Client: The target is the Fe-S cluster assembly iron-binding protein IscA from Lentzea: MLDVSQRASQAINTIASAACRSEQGGLRISLTRKPAEGAGFALVVADEPVDGDQVVAGTAGSRVFLDHVAARCLSEQVLDVQGDDRGKFHFAVHRKS

The starting nanobody is: QVQLQESGGGLEQPGGSLRLSCATSGVTGILLAVGWYRQAPGKQRELVATFTGGGRIKYADFVEGRFTISRDNAKNTVYLQMNGLRPEDTAVYYCHALLFDGASWEIRHYWGQGTQVTVSS

Predicted structure:
């Protein structure tokens, strides 16, 4: 099961507060053709999980919804937030230690 | 391209008022925060007022009820109404936006050019 770091949980809650209409909202991880740091997946705001999604809880009520492919591919990963000194932050995944 | 353009700065007397405007354009992705920071000479840039997620508003303590942030979504414009101006409010005021792009997984800060506010003593 994907782990969600404290920094990622905070970012997810900020995003959900800005964009979701539901208290049950979160970020959904789904396949994309234009990968960045996310290994072929996009982060999409969702008010609720799609039927069959794996639901993962972070801290402070944050929620991540994973489609079937994402749930398998990311099961041994940590979703984190990394920053640089140019004011750019990004979500990233890395192996569980 | 995200662009932020401030206007409305100027010279004012203590106790006076100014209204700053920030026109936003080219916003793609999700707007997480939009608001105002300021930087006085020799000081670090500091929060003044911002809209955050869900339309909530945050003010710095030094605002003490004198400033009001507002927005007009039809015009894509954020305002800062500044009342009860003091000489210590003299600074460059910057519009700031925080955006999330889910395709690239990026969260980025954007800044305007700044508008000078000067309150004479």
């Amino acid at each position: 099961m994907l782990d969600v770091s404290q920094r990622a949980s905070q970012a997810i809650n900020t995003i959900a507060s800005a964009a979701c209409r539901s208290e049950q909202g979160g970020l959904r991880i789904s396949l994309t053709r234009k990968p960045a740091e996310g290994a072929g997946f996009a982060l999409v705001v969702a008010d609720e999980p799609v039927d069959g999604d794996q639901v993962v809880a972070g801290t402070a009520g944050s929620r991540v919804f994973l489609d079937h492919v994402a749930a398998r591919c990311l099961s041994e990963q940590v979703l984190d937030v990394q920053g640089d000194d140019r004011g750019k932050f990004h979500f990233a995944v890395h192996r569980k230690s | 391209q995200v662009q932020l353009q401030e206007s409305g700065g100027g010279l004012e007397q203590p106790g006076g008022s100014l209204r700053l405007s920030c026109a936003t354009s080219g916003v793609t992705g999700i707007l997480l925060a939009v608001g105002w920071y300021r930087q006085a000479p020799g000081k670090q840039r500091e929060l003044v007022a911002t809209f955050t997620g869900g339309g909530r508003i945050k003010y710095a303590d030094f605002v003490e009820g004198r400033f009001t942030i507002s927005r007009d979504n039809a015009k894509n414009t954020v305002y800062l109404q500044m009342n009860g101006l003091r000489p210590e409010d003299t600074a460059v005021y910057y519009c700031h936006a925080l955006l999330f792009d889910g395709a690239s997984w990026e969260i980025r800060h954007y800044w305007g050019q700044g508008t000078q506010v000067t309150v004479s003593s």

Consultant: Every structure and outcome here reflects a computed view of the interface, not a laboratory measurement.

Client: Numbering sequentially along each chain, what does G54R/G102F/E106D do?

Consultant: The starting nanobody has no reliable placement, so binder Gly54, Gly102 and Glu106 have no assignable partners. The design ranks lower. It also lacks a dependable pose, leaving the drop unexplained.

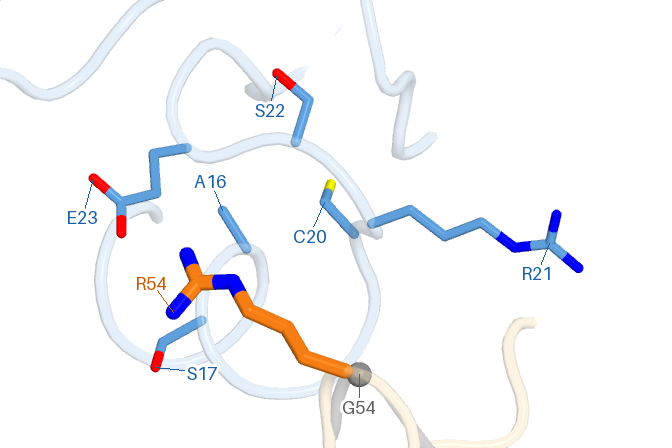
G54R near target Cys20 and Arg21, with the old binder overlaid on the new pose (old side chain gray, new orange, target blue). Only one of the repeated predictions is pictured each time, with dashes for its possible hydrogen bonds; some don't hold up in repeat predictions, and the text doesn't count them.

Client: What about G53I/I107V/R108E, again replacing residues without known contacts?

Consultant: This is predicted to bind better and becomes the parent sequence. A pose emerges: Ile53 in CDR2 makes a backbone hydrogen bond with target Ala19 and packs against Ala19, Val45, Ala46 and Asp47. In CDR3, Val107 lies against target Ile15, Phe89 and Phe91, pairing backbones with Phe89, while Glu108 meets target Lys88. Nonpolar burial and complementary charge plausibly help, though no substitution can be credited alone.

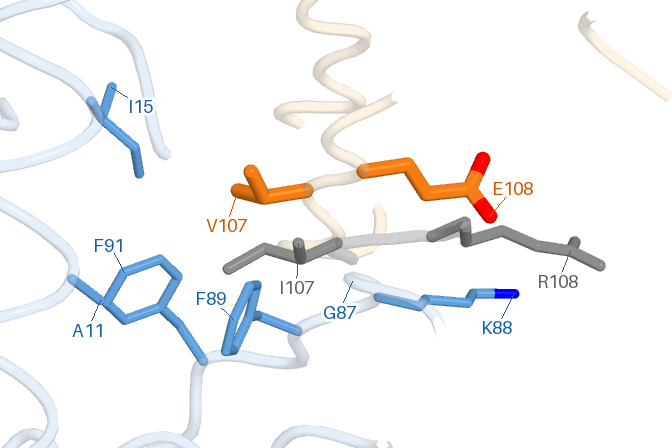
I107V and R108E beside target Ile15, Lys88, Phe89 and Phe91.

Client: And I53L, where binder Ile53 spans target Ala19 and Val45?

Consultant: It is predicted to be strongly deleterious. The pose becomes uncertain. Leucine is similarly hydrophobic, so isoleucine's branching next to the backbone probably matters.

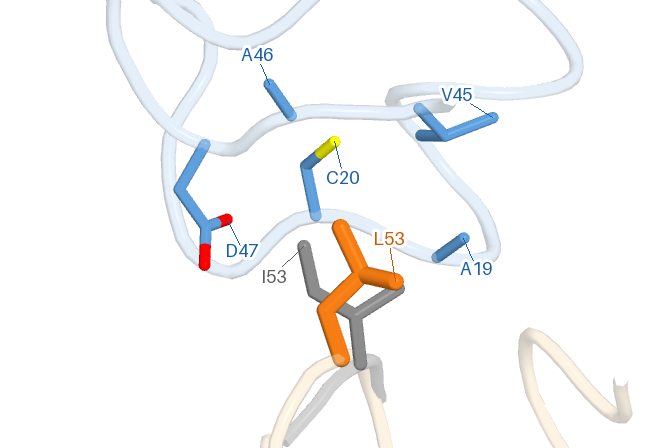
I53L near target Ala19, Val45 and Asp47.

Client: How does A33I/V34I/I53G/V107I fare?

Consultant: In CDR1, Ala33 touches target Ala19 and Val34 has no lasting partner; Ile53 and Val107 hold the nonpolar patches just described. The design ranks far lower. No convincing pose remains, perhaps because two substitutions undo earlier changes that accompanied its appearance.

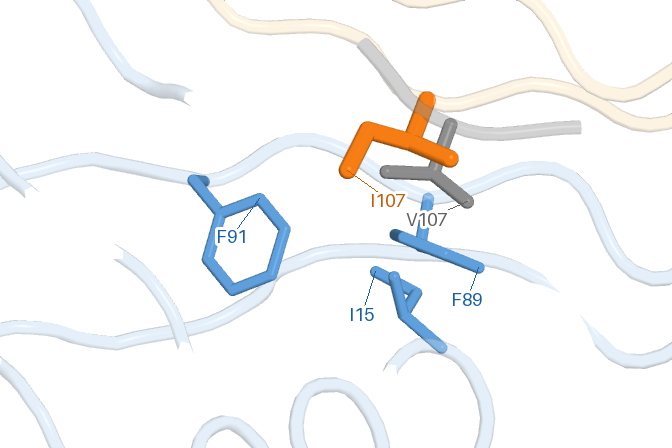
V107I beside target Ile15, Phe89 and Phe91.

Client: What happens with G102S?

Consultant: Binder Gly102, in CDR3, pairs its backbone with target Leu43. The substitution is predicted to be highly advantageous and is carried forward. Ser102 keeps that hydrogen bond, while binder His109 stops packing against target Phe89. The contacts don't explain the gain; serine may steady the loop by being less flexible than glycine.

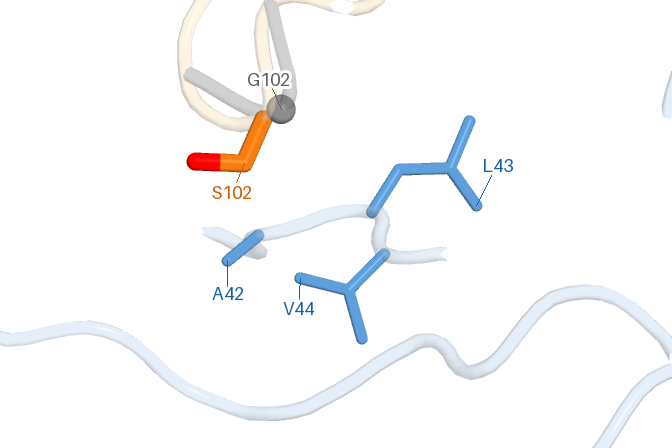
G102S beside target Ala42, Leu43 and Val44.

Client: And G54R by itself?

Consultant: Gly54, in CDR2, has no consistent target contact. This design is predicted to bind much more weakly. Arg54 reaches target Ala19, Cys20 and Arg21, and the nanobody shifts, pulling its Ala33 and Thr52 off Ala19. Repulsion from Arg21 may contribute in this particular pose.

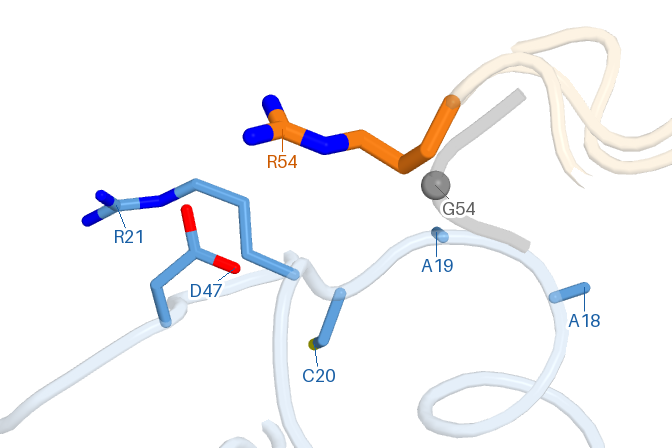
G54R near target Ala19, Cys20 and Arg21, with the old binder overlaid on the new pose.

Client: What about T52A?

Consultant: Binder Thr52 rests against target Ala19, Cys20 and Arg21, where a helix ends. Alanine is predicted to be very damaging. The nanobody cannot be placed reliably, suggesting that threonine's extra bulk or hydroxyl helps seat CDR2.

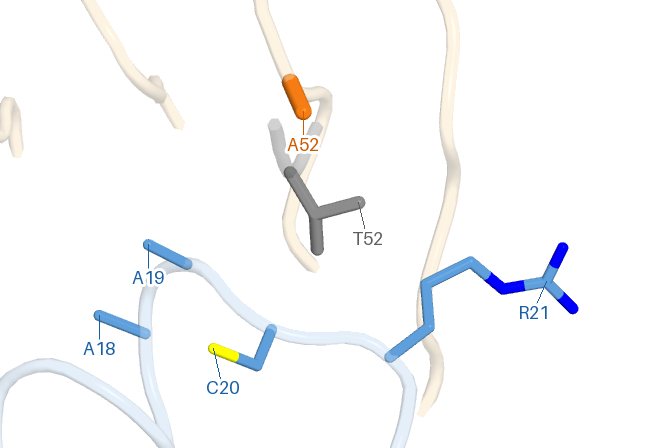
T52A near target Ala19, Cys20 and Arg21, with the variant overlaid on the earlier pose.

Client: How about I53F/L98I/S102G/E106K?

Consultant: Binder Ile53 covers target Ala19 and Val45, Leu98 touches target Ile15, Ser102 bonds to target Leu43, and Glu106 grazes target Phe89 and His90. The combination ranks much lower. Its placement is unresolved; giving up Ser102 is one likely cause among several.

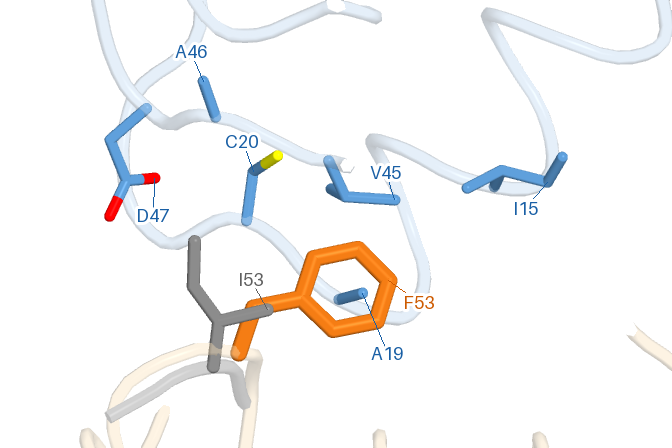
I53F near target Ala19, Val45 and Asp47, with the variant overlaid on the earlier pose.

Client: What does A33F/H96M/L98F/W105Y do?

Consultant: Binder Ala33 contacts target Ala18 and Ala19, His96 brushes Ala18, and Leu98 meets target Ile15. Binder Trp105 nestles among target Ile29, Phe41, Leu43, Phe91, Ala92 and Val93, hydrogen bonding to the backbones of Phe41 and Phe91. The design is predicted to bind far worse. It has no trustworthy pose. Tyrosine may fill tryptophan's site poorly, but that substitution isn't isolated.

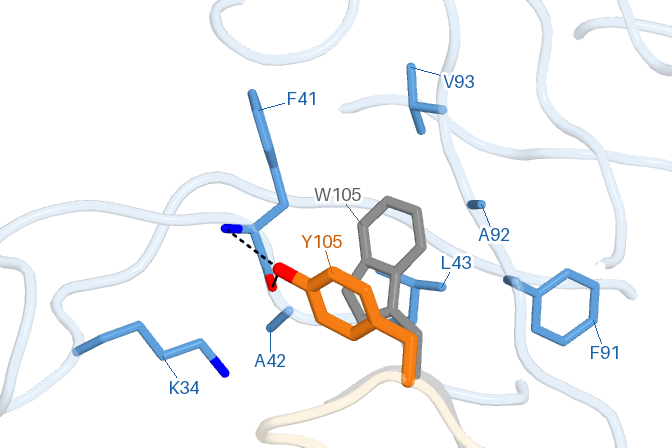
W105Y among target Phe41, Leu43, Phe91 and Val93.

Client: And S102M, at the binder's backbone link to target Leu43?

Consultant: It is predicted to be markedly deleterious. Met102 only skims target Leu43 and Val44, without that bond. Binder Phe100 loses target Val45, and binder Trp105 loses target Ile29 and its bond to Phe41. The longer side chain seems to unsettle neighboring CDR3 contacts.

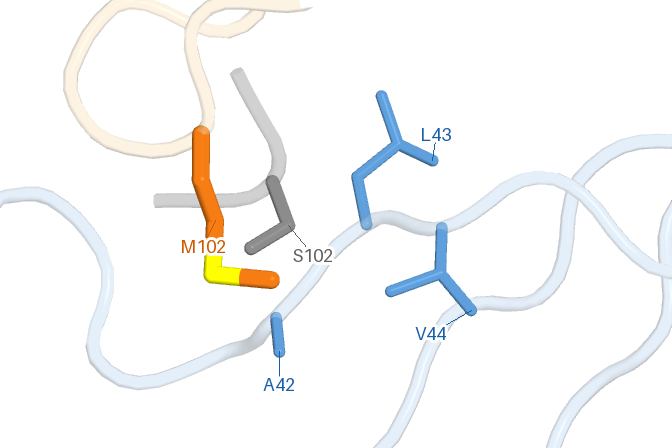
S102M beside target Leu43 and Val44.

Client: What about L98F alone?

Consultant: Leu98, in CDR3, leans on Ile15 of the target helix. Phenylalanine ranks far lower. The pose is no longer dependable, possibly because the rigid ring needs more room than the helix allows.

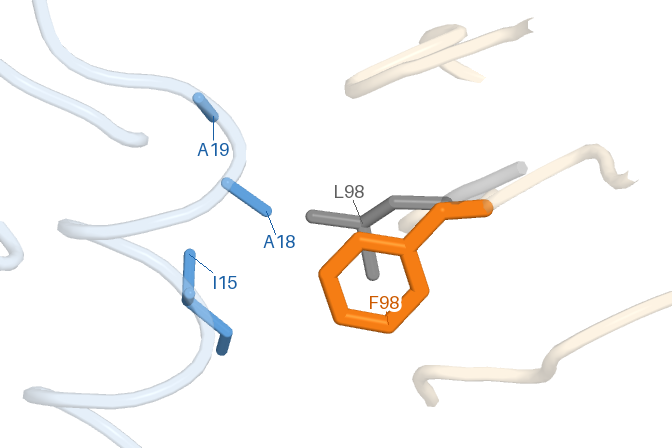
L98F near target Ile15, Ala18 and Ala19.

Client: How does T52S/I53H/A103Q/H109N compare?

Consultant: Binder Thr52 and Ile53 flank target Ala19, Ala103 has no regular partner, and His109 pairs backbones with target Gly87. The set is predicted to be severely damaging. No clear pose survives, consistent with the earlier sensitivity of positions 52 and 53, although individual effects are inseparable.

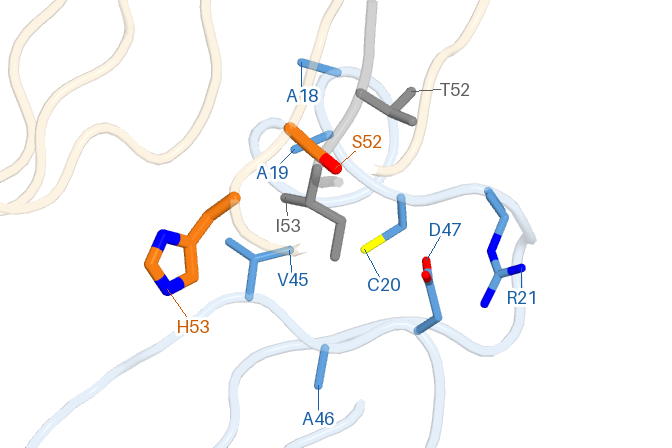
I53H and T52S near target Ala19, Cys20 and Val45.

Client: What happens with L32K?

Consultant: Leu32, in CDR1, packs against target Val45. Lysine is predicted to be beneficial and joins the parent sequence. Lys32 just grazes target Ala19, so contacts don't account for the improvement. A charged side chain may suit a partly exposed position.

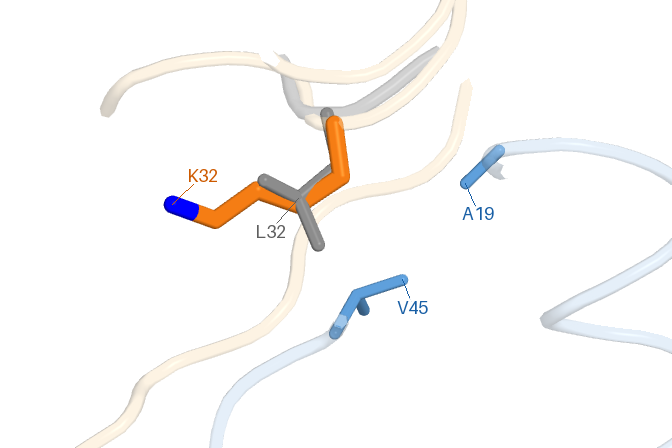
L32K near target Ala19 and Val45.

Client: And A33F/F51L/H96F?

Consultant: Binder Ala33 sits against target Ala18 and Ala19, while Phe51 and His96 lightly touch Ala18. The design is predicted to bind much worse. Phe33 reaches target Ala19 and Val45, Phe96 packs on Ala18, and Leu51 has no steady partner. Meanwhile, binder Thr52 loses target Ala19 and Cys20, and Ile53 loses its backbone bond. The added rings may pry CDR2 away.

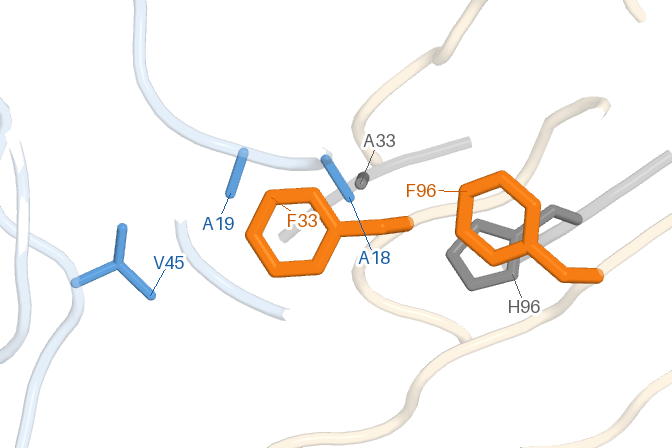
A33F and H96F near target Ala18, Ala19 and Val45.

Client: What about I57T?

Consultant: The backbone of Ile57, in CDR2, hydrogen bonds to target Arg21. The substitution is predicted to be neutral, and the parent sequence stays. Thr57 only brushes Arg21, while binder Thr50 gains a bond to target Ala18's backbone, perhaps an even exchange.

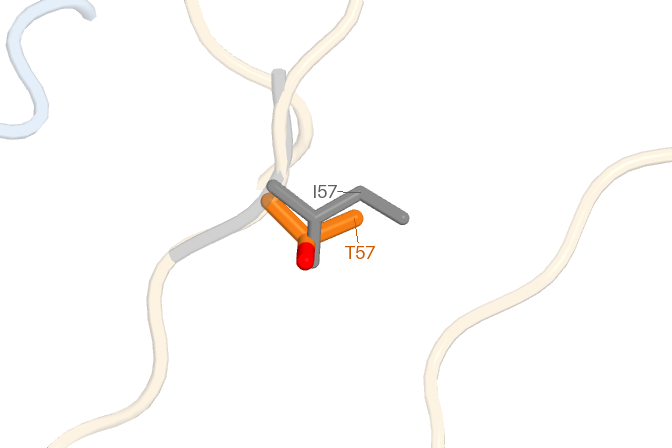
I57T, with no target residue close enough to be drawn.

Client: And S102G, with binder Ser102 bonded to target Leu43?

Consultant: The design is predicted to bind far more weakly. Glycine retains the backbone bond, so the contacts again offer no explanation. The result mirrors G102S and fits the idea that serine restrains the loop.

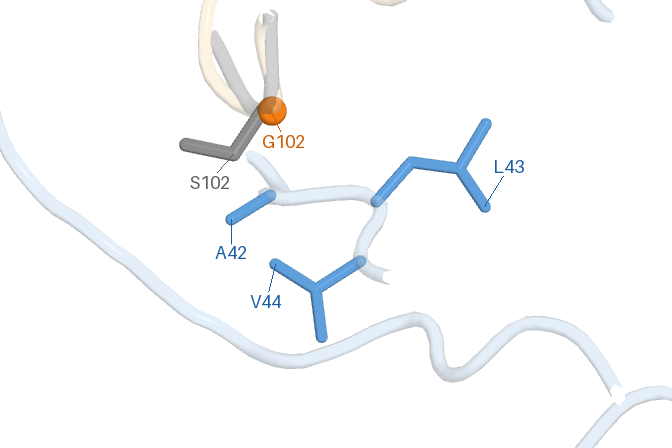
S102G beside target Ala42, Leu43 and Val44.

Client: How does G54R/I57T/D101N/E106H fare?

Consultant: Binder Gly54 has no stable contact, Ile57 bonds to target Arg21, Asp101 skims target Leu43, and Glu106 grazes target Lys88, Phe89 and His90. This ranks higher and becomes the parent sequence. His106 packs against target His90, and Thr57 keeps the Arg21 bond. Binder Tyr110 gains target Lys88, and binder Thr50 bonds to target Ala18. Asn101 and Arg54 make no lasting contact, which may explain why arginine is accommodated this time. The credit belongs to the combination.

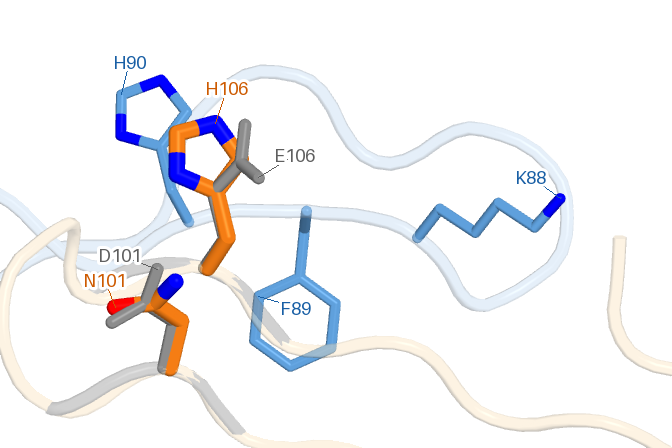
E106H and D101N, with target Lys88, Phe89 and His90.

Client: Which design is best overall?

Consultant: That one, carrying L32K/G53I/G54R/I57T/D101N/G102S/E106H/I107V/R108E. It ranks far higher than the start and has a confidently predicted interface: QVQLQESGGGLEQPGGSLRLSCATSGVTGILKAVGWYRQAPGKQRELVATFTIRGRTKYADFVEGRFTISRDNAKNTVYLQMNGLRPEDTAVYYCHALLFNSASWHVEHYWGQGTQVTVSS

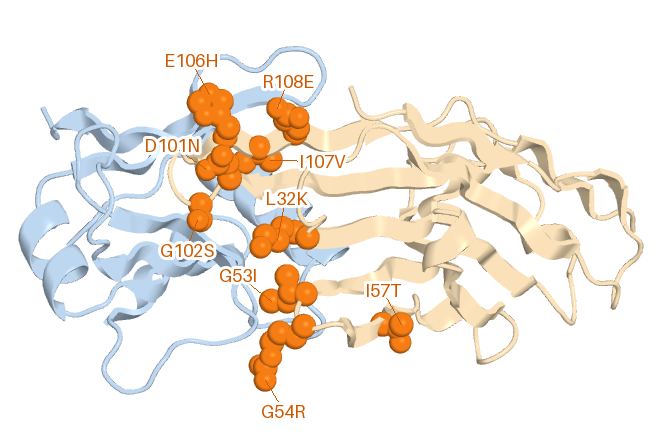
The final complex, with the target pale blue, the binder pale orange and side chains differing from the start as orange spheres.

Client: So what does this target want from a binder?

Consultant: The predictions favor a CDR3 that covers the hydrophobic surface around target Ile15, Leu43 and Phe91, using aromatic Phe100 and Trp105 alongside aliphatic Leu98 and Val107. Backbone hydrogen bonds tie binder positions 102, 105, 107 and 109 to target Leu43, Phe91, Phe89 and Gly87, respectively. Position 102 does best with small, polar serine. At the edge, binder His106 meets target His90, and binder Glu108 and Tyr110 meet target Lys88.

They also favor beta-branched Thr52 and Ile53 in CDR2, fitted around target Ala19, with polar Lys32 nearby in CDR1. On this evidence, avoid shrinking binder Thr52, replacing Ile53 even with leucine, putting glycine or methionine at 102, or enlarging Leu98 to phenylalanine. Bulk at binder position 33 is suspect, though it appears only in combinations, and arginine at 54 is risky where it approaches target Arg21.